Researcher: The target is RelE, the toxin of a bacterial addiction module. Its sequence is: MENYKPYFAPEFLKQTEKHQHLKKILAKKVRLLCENPYANCKSELLVGELKGLRSARVTKSFRIIFTICEECRNRKFQNLVGCSNTICKEMDLKTTIFLTFGTHDMAYSKKPSIK

The starting binder, a minibinder, is: MSIEEFIKKVEEVAKKTEYKEEYDELIKLLKKYKKEYGDEIKEEDVLLALSEYQYLKMKFLKKNGKYSEKEVDKAIEDSLSSAIIFENLLKEDN

A model of the two together, with the target as the first chain:
Amino acid sequence: MENYKPYFAPEFLKQTEKHQHLKKILAKKVRLLCENPYANCKSELLVGELKGLRSARVTKSFRIIFTICEECRNRKFQNLVGCSNTICKEMDLKTTIFLTFGTHDMAYSKKPSIK
Amino acid sequence: MSIEEFIKKVEEVAKKTEYKEEYDELIKLLKKYKKEYGDEIKEEDVLLALSEYQYLKMKFLKKNGKYSEKEVDKAIEDSLSSAIIFENLLKEDN
């Protein structure tokens, strides 16, 4: 079975560097979201201003904000995450795009970006 | 910074890091990118190369037999650490 390819946005890496105590559990969640980004880690579609993006549970209080390239392309959410047509064409459809993570309030308060 | 300059920086980090194997694979992908797309590197190109490297690593671990979930998770943890280092290298030169 083919895994989804992980892509780590700079903000996701920044939060990982800031919260290094979570790196081990993040690695597990990254694996699971690359194995099945629709079913694993309580993946769910967001509503409101982040409509079209997904969240996944890291811990009780921490969430990953992510998207899936094939879903983003099909529903045309590229502008929401700043994905240009050039980047979108180069990115594999089976890519799980890790945009950011944080506590529930903090993770939803920032406009996500693939850059 | 040119992609050749960035590759040299990654090579220097590779000599000192416990993540040498990851860095060697990333260097191969960056050289492929230089050959295919030219000499100027963008942050997006590095992040795409990291994505491809991580994907290949996960496939390689599965191809070589049954690896425990802990072994795969450790490889991903190391890849996050190396990706943070690479992102910081990009910021340092900008």

How does it sit?

Modeller: Every structure and binding outcome here comes from a prediction, and none is measured. Binder helix 3 lies along the target's strand from K5 to F8, with binder S51 hydrogen-bonded to the backbone of target P6. Binder helix 4 covers the target's helical residues from L13 to R31, mixing nonpolar packing with salt bridges from binder E69 and D73 to target R31.

Researcher: Does a candidate with E44N, E77H and L80Q strengthen the binder's predicted hold?

Modeller: No, predicted binding gets far weaker, and no reliable pose emerges. In the starting design, our incumbent, binder E44 pairs with target K115, E77 rests against target K23 and K24, and L80 meets target F8. The substitutions remove acids near lysines and make a nonpolar contact polar, so any could be responsible.

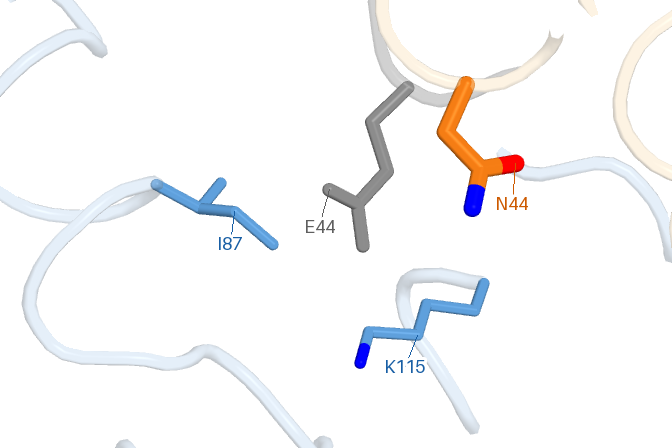
E44N on the earlier pose near target I87 and K115, with the old side chain gray, the new one orange and target residues blue. Here and below, any dashes link polar atoms that lie close in one sampled model; only those that persist from model to model count as bonds in the text.

Researcher: Might L48V, S51I and E52D make it a weaker binder in the model?

Modeller: Not weaker, just about equivalent, so the incumbent stays. The pose shifts along helix 3. Binder V48 leaves target Y7 for E90, while I51 gives up the backbone hydrogen bond and lies against target Y7 and M91. Binder D52 loses the salt bridge to target K5 and approaches the like-charged E90. A new bond from binder Q54 to the target's F8 backbone may help compensate.

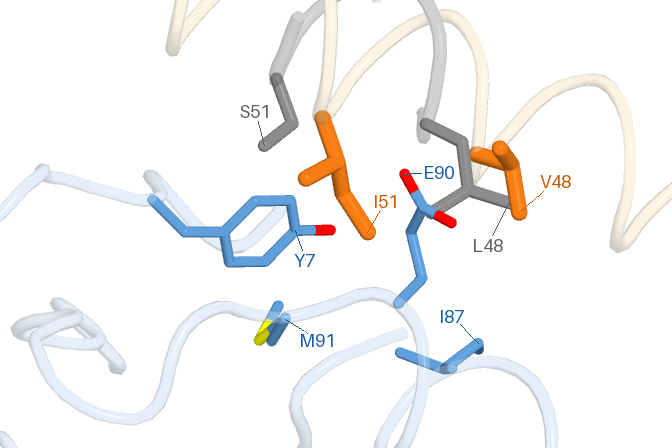
S51I and L48V near target Y7, I87, E90 and M91, with the old binder laid onto the new pose.

Researcher: Do E44S and S81K give better predicted affinity than the incumbent has?

Modeller: No, poorer predicted affinity, with no dependable pose. Serine at binder position 44 cannot keep the salt bridge to target K115. Binder S81 hydrogen-bonds to target K23 in the incumbent, so a lysine there could bring repulsion. The two effects can't be separated.

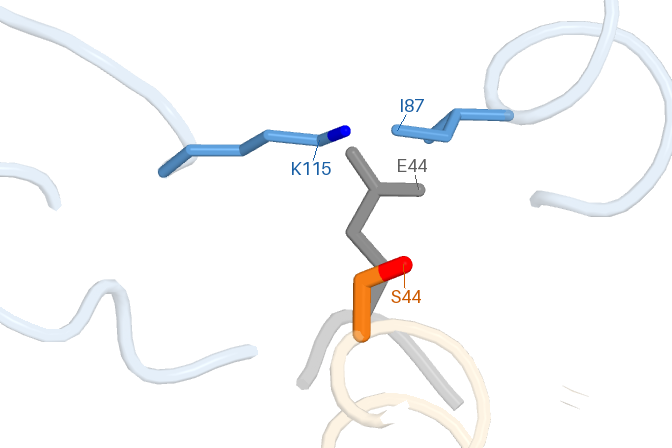
E44S beside target I87 and K115.

Researcher: Does L80Y alone tighten the modelled grip?

Modeller: No, modelled binding gets much weaker, and the binder has no convincing placement. Its L80, on helix 4, touches target F8 in a largely nonpolar patch. Tyrosine brings a rigid ring and a hydroxyl, and I infer that these fit less well than leucine's branched chain.

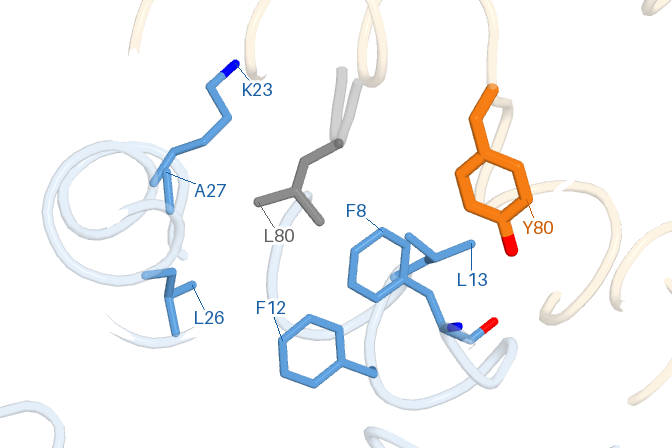
L80Y on the earlier pose, among target F8, F12, L13, K23, L26 and A27.

Researcher: I wonder whether L48F, Y55Q and E69Q weaken predicted binding.

Modeller: They leave it about equal, and the incumbent stands. In a shifted pose, binder F48 trades target Y7 for E90 and M91. Binder Q55 stays against target K5 but loses the hydrogen bond to E2, and Q69 still touches target R31 without a salt bridge. Those polar links seem dispensable, at least in this combination.

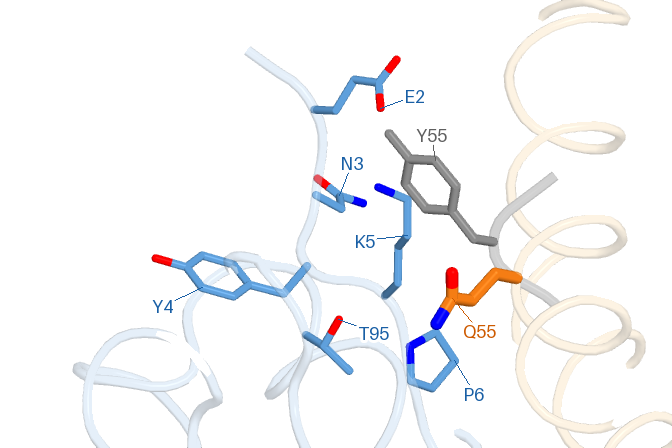
Y55Q near target E2, N3, Y4, K5, P6 and T95.

Researcher: Is affinity expected to improve with D73S and L80F?

Modeller: No, expected affinity is far poorer, and the pose is uncertain. Serine cannot reproduce binder D73's salt bridge to target R31. Phenylalanine puts another ring where binder L80 meets target F8. It has no hydroxyl, which hints that shape matters there, but the accompanying substitution clouds the comparison.

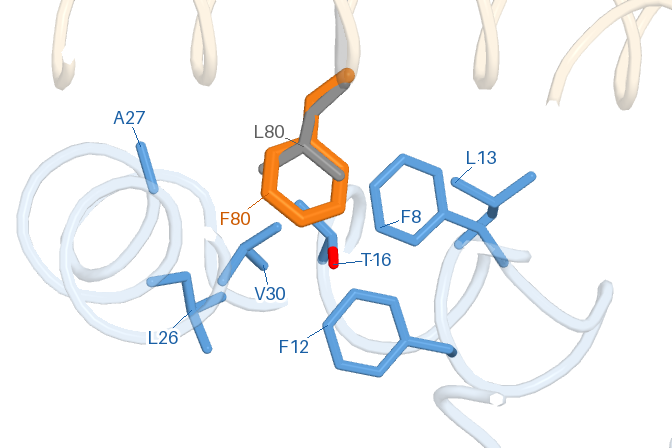
L80F on the earlier pose, near target F8, F12, L13, T16, L26, A27 and V30.

Researcher: Do Y55K, D73E and E77M strengthen the computed hold?

Modeller: No, computed binding drops sharply, leaving no trustworthy pose. Binder K55 would sit near the like-charged target K5, and M77 removes an acid beside target K23 and K24. Binder E73 keeps its charge, but its extra length might misplace it against target R31. None can be singled out.

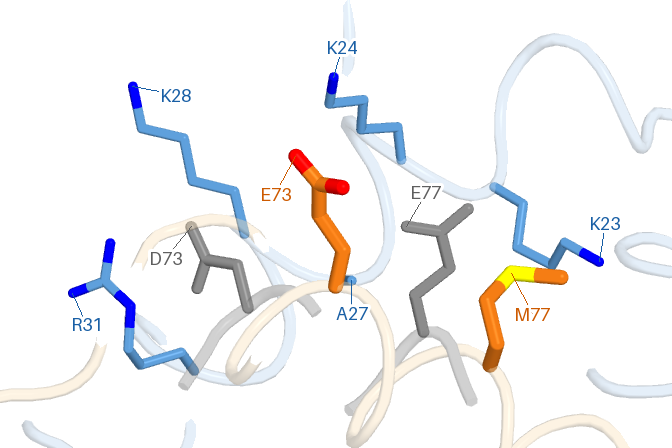
D73E and E77M on the earlier pose, facing target K23, K24, A27, K28 and R31.

Researcher: Would L80Q, I84E and N88Q make a weaker binder, as predicted?

Modeller: Yes, a far weaker one in the prediction, with no settled pose. In the incumbent, binder L80 covers target F8, I84 covers target L13, T16 and E17, and N88 hydrogen-bonds to that E17. Making both nonpolar residues polar probably spoils the packing, and the new acid may repel target E17.

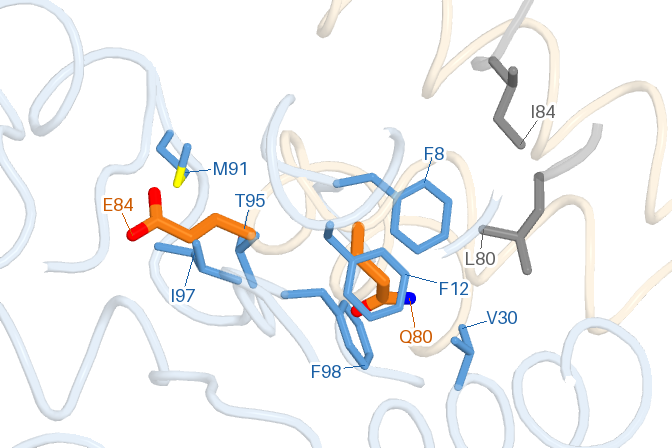
L80Q and I84E on the earlier pose, with target F8, F12, V30, M91, T95, I97 and F98.

Researcher: Do Y23K, Y37K and L48M give better predicted affinity?

Modeller: Yes, far better predicted affinity, and this candidate becomes the incumbent. On binder helix 2, position 37 goes from no steady contact to a salt bridge with target E90, while position 23 stays out of contact. Binder M48 keeps target Y7 and also reaches E90 and M91, whereas valine and phenylalanine both lost Y7. Binder L80 adds target F12 and T16. The charge pair and the flexible methionine are plausible contributors, though neither is isolated.

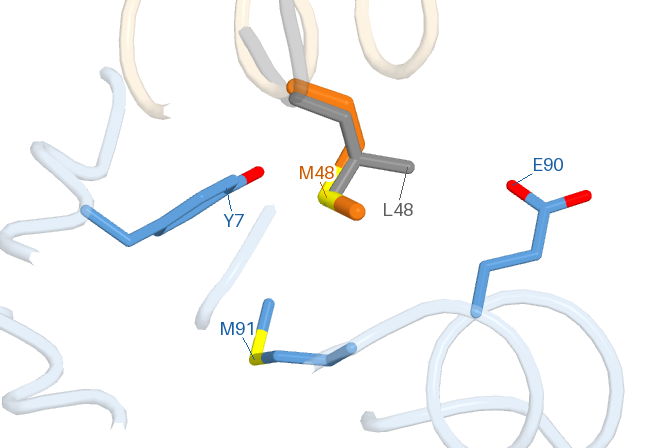
L48M beside target Y7, E90 and M91.

Researcher: Do E43F, V72L and A83I strengthen predicted binding from there?

Modeller: No, it is predicted to get weaker. Binder positions 43 and 72 keep their partners, target P10 and R31. Binder I83 adds target F8 to the L13 that alanine touches, but L80 loses target F12 and T16. The extra bulk may nudge helix 4 out of place.

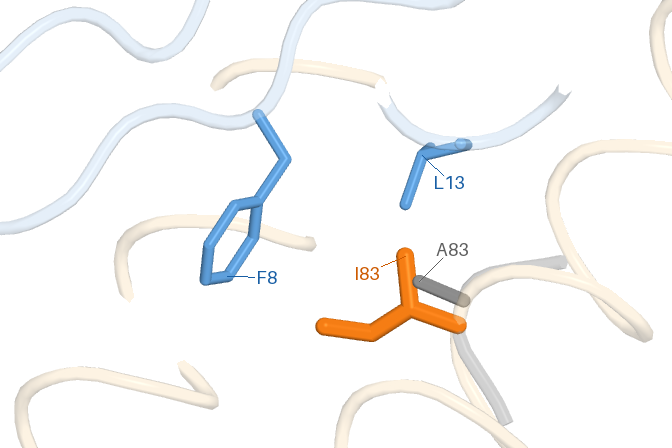
A83I next to target F8 and L13.

Researcher: Could you tell me whether K62L weakens modelled binding?

Modeller: Modelled binding is roughly equivalent, so the substitution isn't kept. Binder K62, on helix 3, forms a salt bridge with target E35 in the incumbent, while leucine only grazes target N3. That bridge apparently contributes little, as is common for exposed charge pairs.

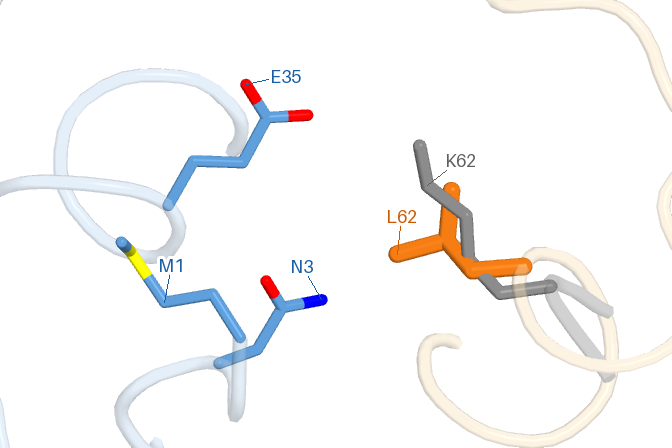
K62L near target M1, N3 and E35.

Researcher: Does A14L improve on the incumbent's computed affinity?

Modeller: Yes, computed affinity is better, making this the new incumbent. Position 14, on binder helix 1, has no steady target contact either way. Elsewhere, binder E87 swaps target L13 for P10, N88 regains its bond to target E17, and D45 approaches the like-charged target E90. These shifts don't clearly explain the gain. Leucine may firm up the binder's own fold.

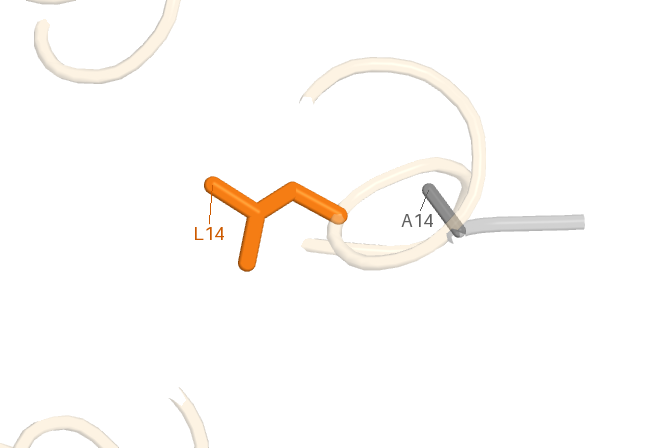
A14L with the old binder laid onto the new pose and no target residue close enough to draw.

Researcher: Does D73V strengthen the predicted hold?

Modeller: No, predicted binding gets far weaker, and no credible pose remains. Binder D73 lies against target K28 and R31 and pairs with the arginine. Valine offers no charge and is also a poorer helix former. Together with the serine and glutamate candidates, this suggests the site prefers a short acid.

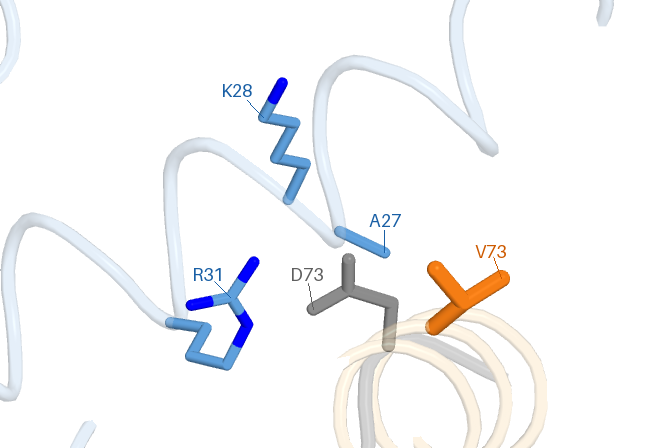
D73V on the earlier pose, beside target A27, K28 and R31.

Researcher: Might L47M and L80W make a weaker binder in the model?

Modeller: Yes, a much weaker one in the model. Binder M47 keeps target Y7 but loses P10. Binder W80 retains leucine's partners and adds target L13, L26, A27 and V30, yet binder S81 and N88 lose their hydrogen bonds to target K23 and E17. The large ring may wedge helix 4 away, though M47 could share the blame. Touching more of the target needn't mean fitting it better.

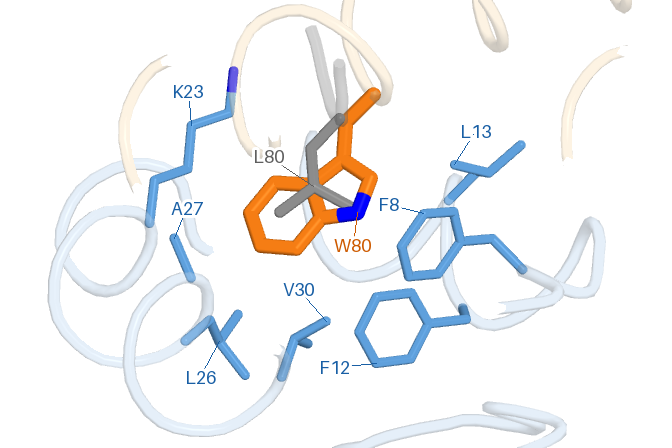
L80W among target F8, F12, L13, K23, L26, A27 and V30.

Researcher: Does S51D give better expected affinity?

Modeller: No, expected affinity is far poorer. Binder S51 sits against target K5 and Y7 and donates a hydrogen bond to the P6 backbone. Aspartate touches target P6 and Y7 but loses that bond, and binder L80 slips off target F12 and T16. Since the candidate with isoleucine here held level without the bond, the likelier problem is a charge pressed against the strand.

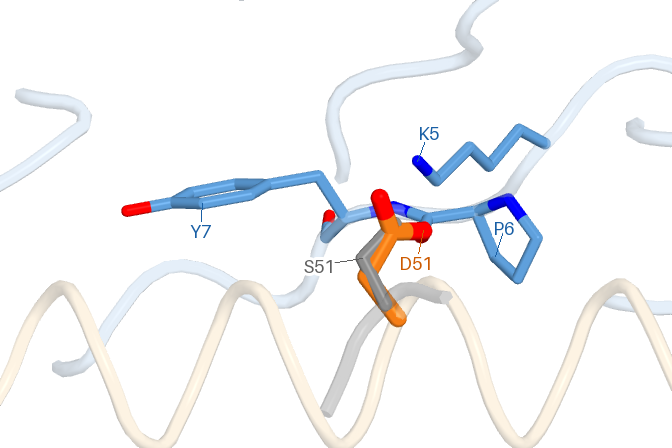
S51D against target K5, P6 and Y7.

Researcher: Do E52Q, M58A and E87K tighten predicted binding?

Modeller: No, it is predicted to loosen. Binder Q52 loses the salt bridge to target K5, and A58 no longer reaches target P6. Binder K87 keeps target P10, adds L13 and forms a salt bridge with E17. That new pair may simply fail to repay the losses on helix 3.

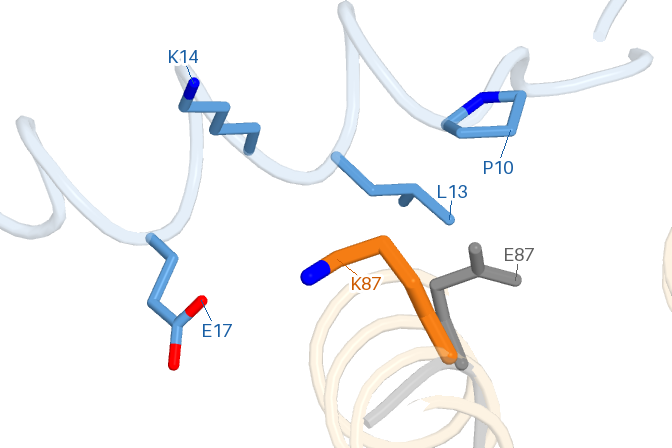
E87K near target P10, L13, K14 and E17.

Researcher: I wonder whether Y33R and E43Q weaken computed binding.

Modeller: Not weaker; the computed binding is stronger, in fact, and this candidate takes over as incumbent. Position 33, on binder helix 2, has no steady target contact before or after. On helix 3, binder Q43 settles against target P10, which the glutamate only brushes. A neutral amide may suit that nonpolar ring better, but this pair alone can't assign the credit.

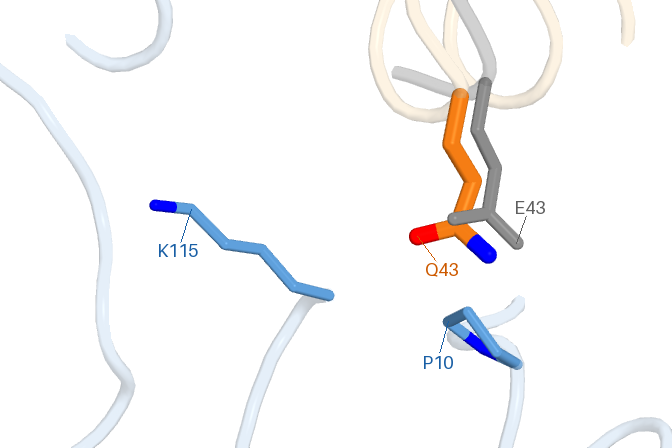
E43Q near target P10 and K115.

Researcher: Does Q43E, with binder R33 kept, give better predicted affinity?

Modeller: No, far poorer predicted affinity, so the glutamine does matter in this background. Binder E43 still touches target P10, while binder E87 loses target P10 and L13. The contacts don't fully explain so large a drop. The acid may be costly to shield from water beside the proline.

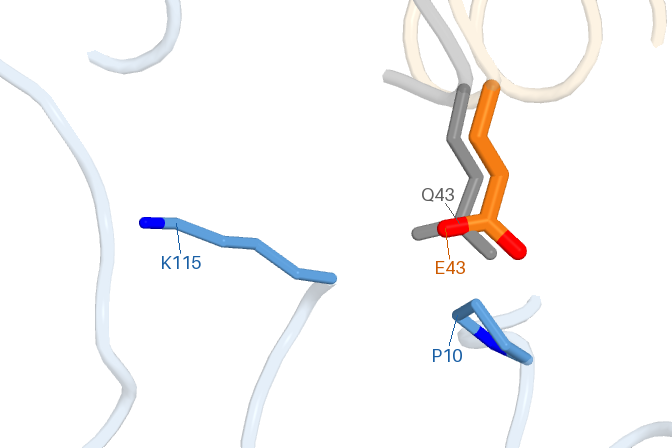
Q43E near target P10 and K115.

Researcher: Do K62D, E69Y and I84N strengthen the modelled hold?

Modeller: No, modelled binding gets far weaker. Binder position 62 loses only a faint touch on target E2, and Y69 exchanges the salt bridge to target R31 for a hydrogen bond. Binder N84 loses isoleucine's packing against target L13, T16 and E17. Earlier candidates tolerate changes at 62 and 69, so I suspect 84 most, without proof.

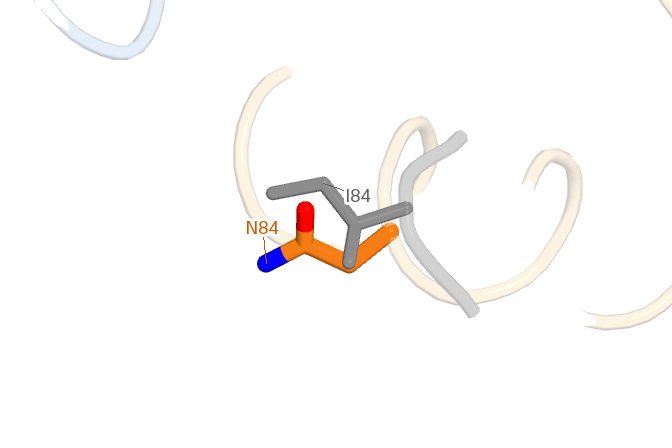
I84N with the old binder laid onto the new pose and no target residue close enough to draw.

Researcher: Which design comes out best overall?

Modeller: The incumbent carrying A14L, Y23K, Y33R, Y37K, E43Q and L48M. It is predicted to bind far better than the start, with a confidently modelled interface. Its sequence is: MSIEEFIKKVEEVLKKTEYKEEKDELIKLLKKRKKEKGDEIKQEDVLMALSEYQYLKMKFLKKNGKYSEKEVDKAIEDSLSSAIIFENLLKEDN

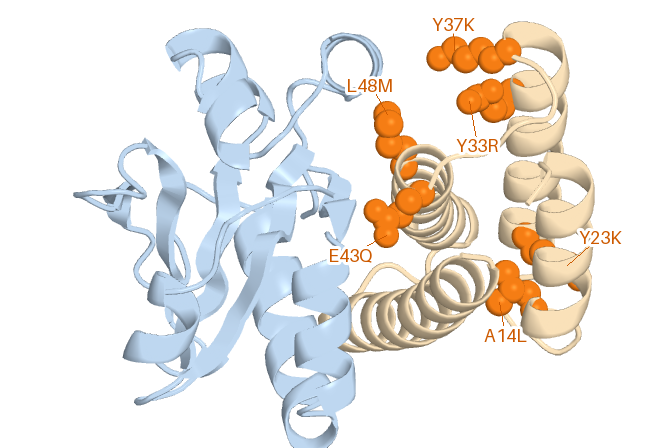
The whole final complex, with the target pale blue, the binder pale orange and side chains that differ from the start as orange spheres.

Researcher: So what does this target want from a binder?

Modeller: On binder helix 4, the predictions favor leucine at 80 against target F8 and F12, and aspartate at 73 against target R31. Less directly, they support isoleucine at 84 over target L13. On helix 3, they favor neutral glutamine at 43 beside target P10 and an uncharged residue such as serine at 51 against the strand. Methionine at 48 and lysine at 37, both reaching target E90, are favored as part of a group, and leucine at 14 helps from outside the interface. Binder positions 62 and 69 look more forgiving. The predictions argue against rings or polar side chains at 80, polar ones at 84, replacing D73, and acids at 43 or 51.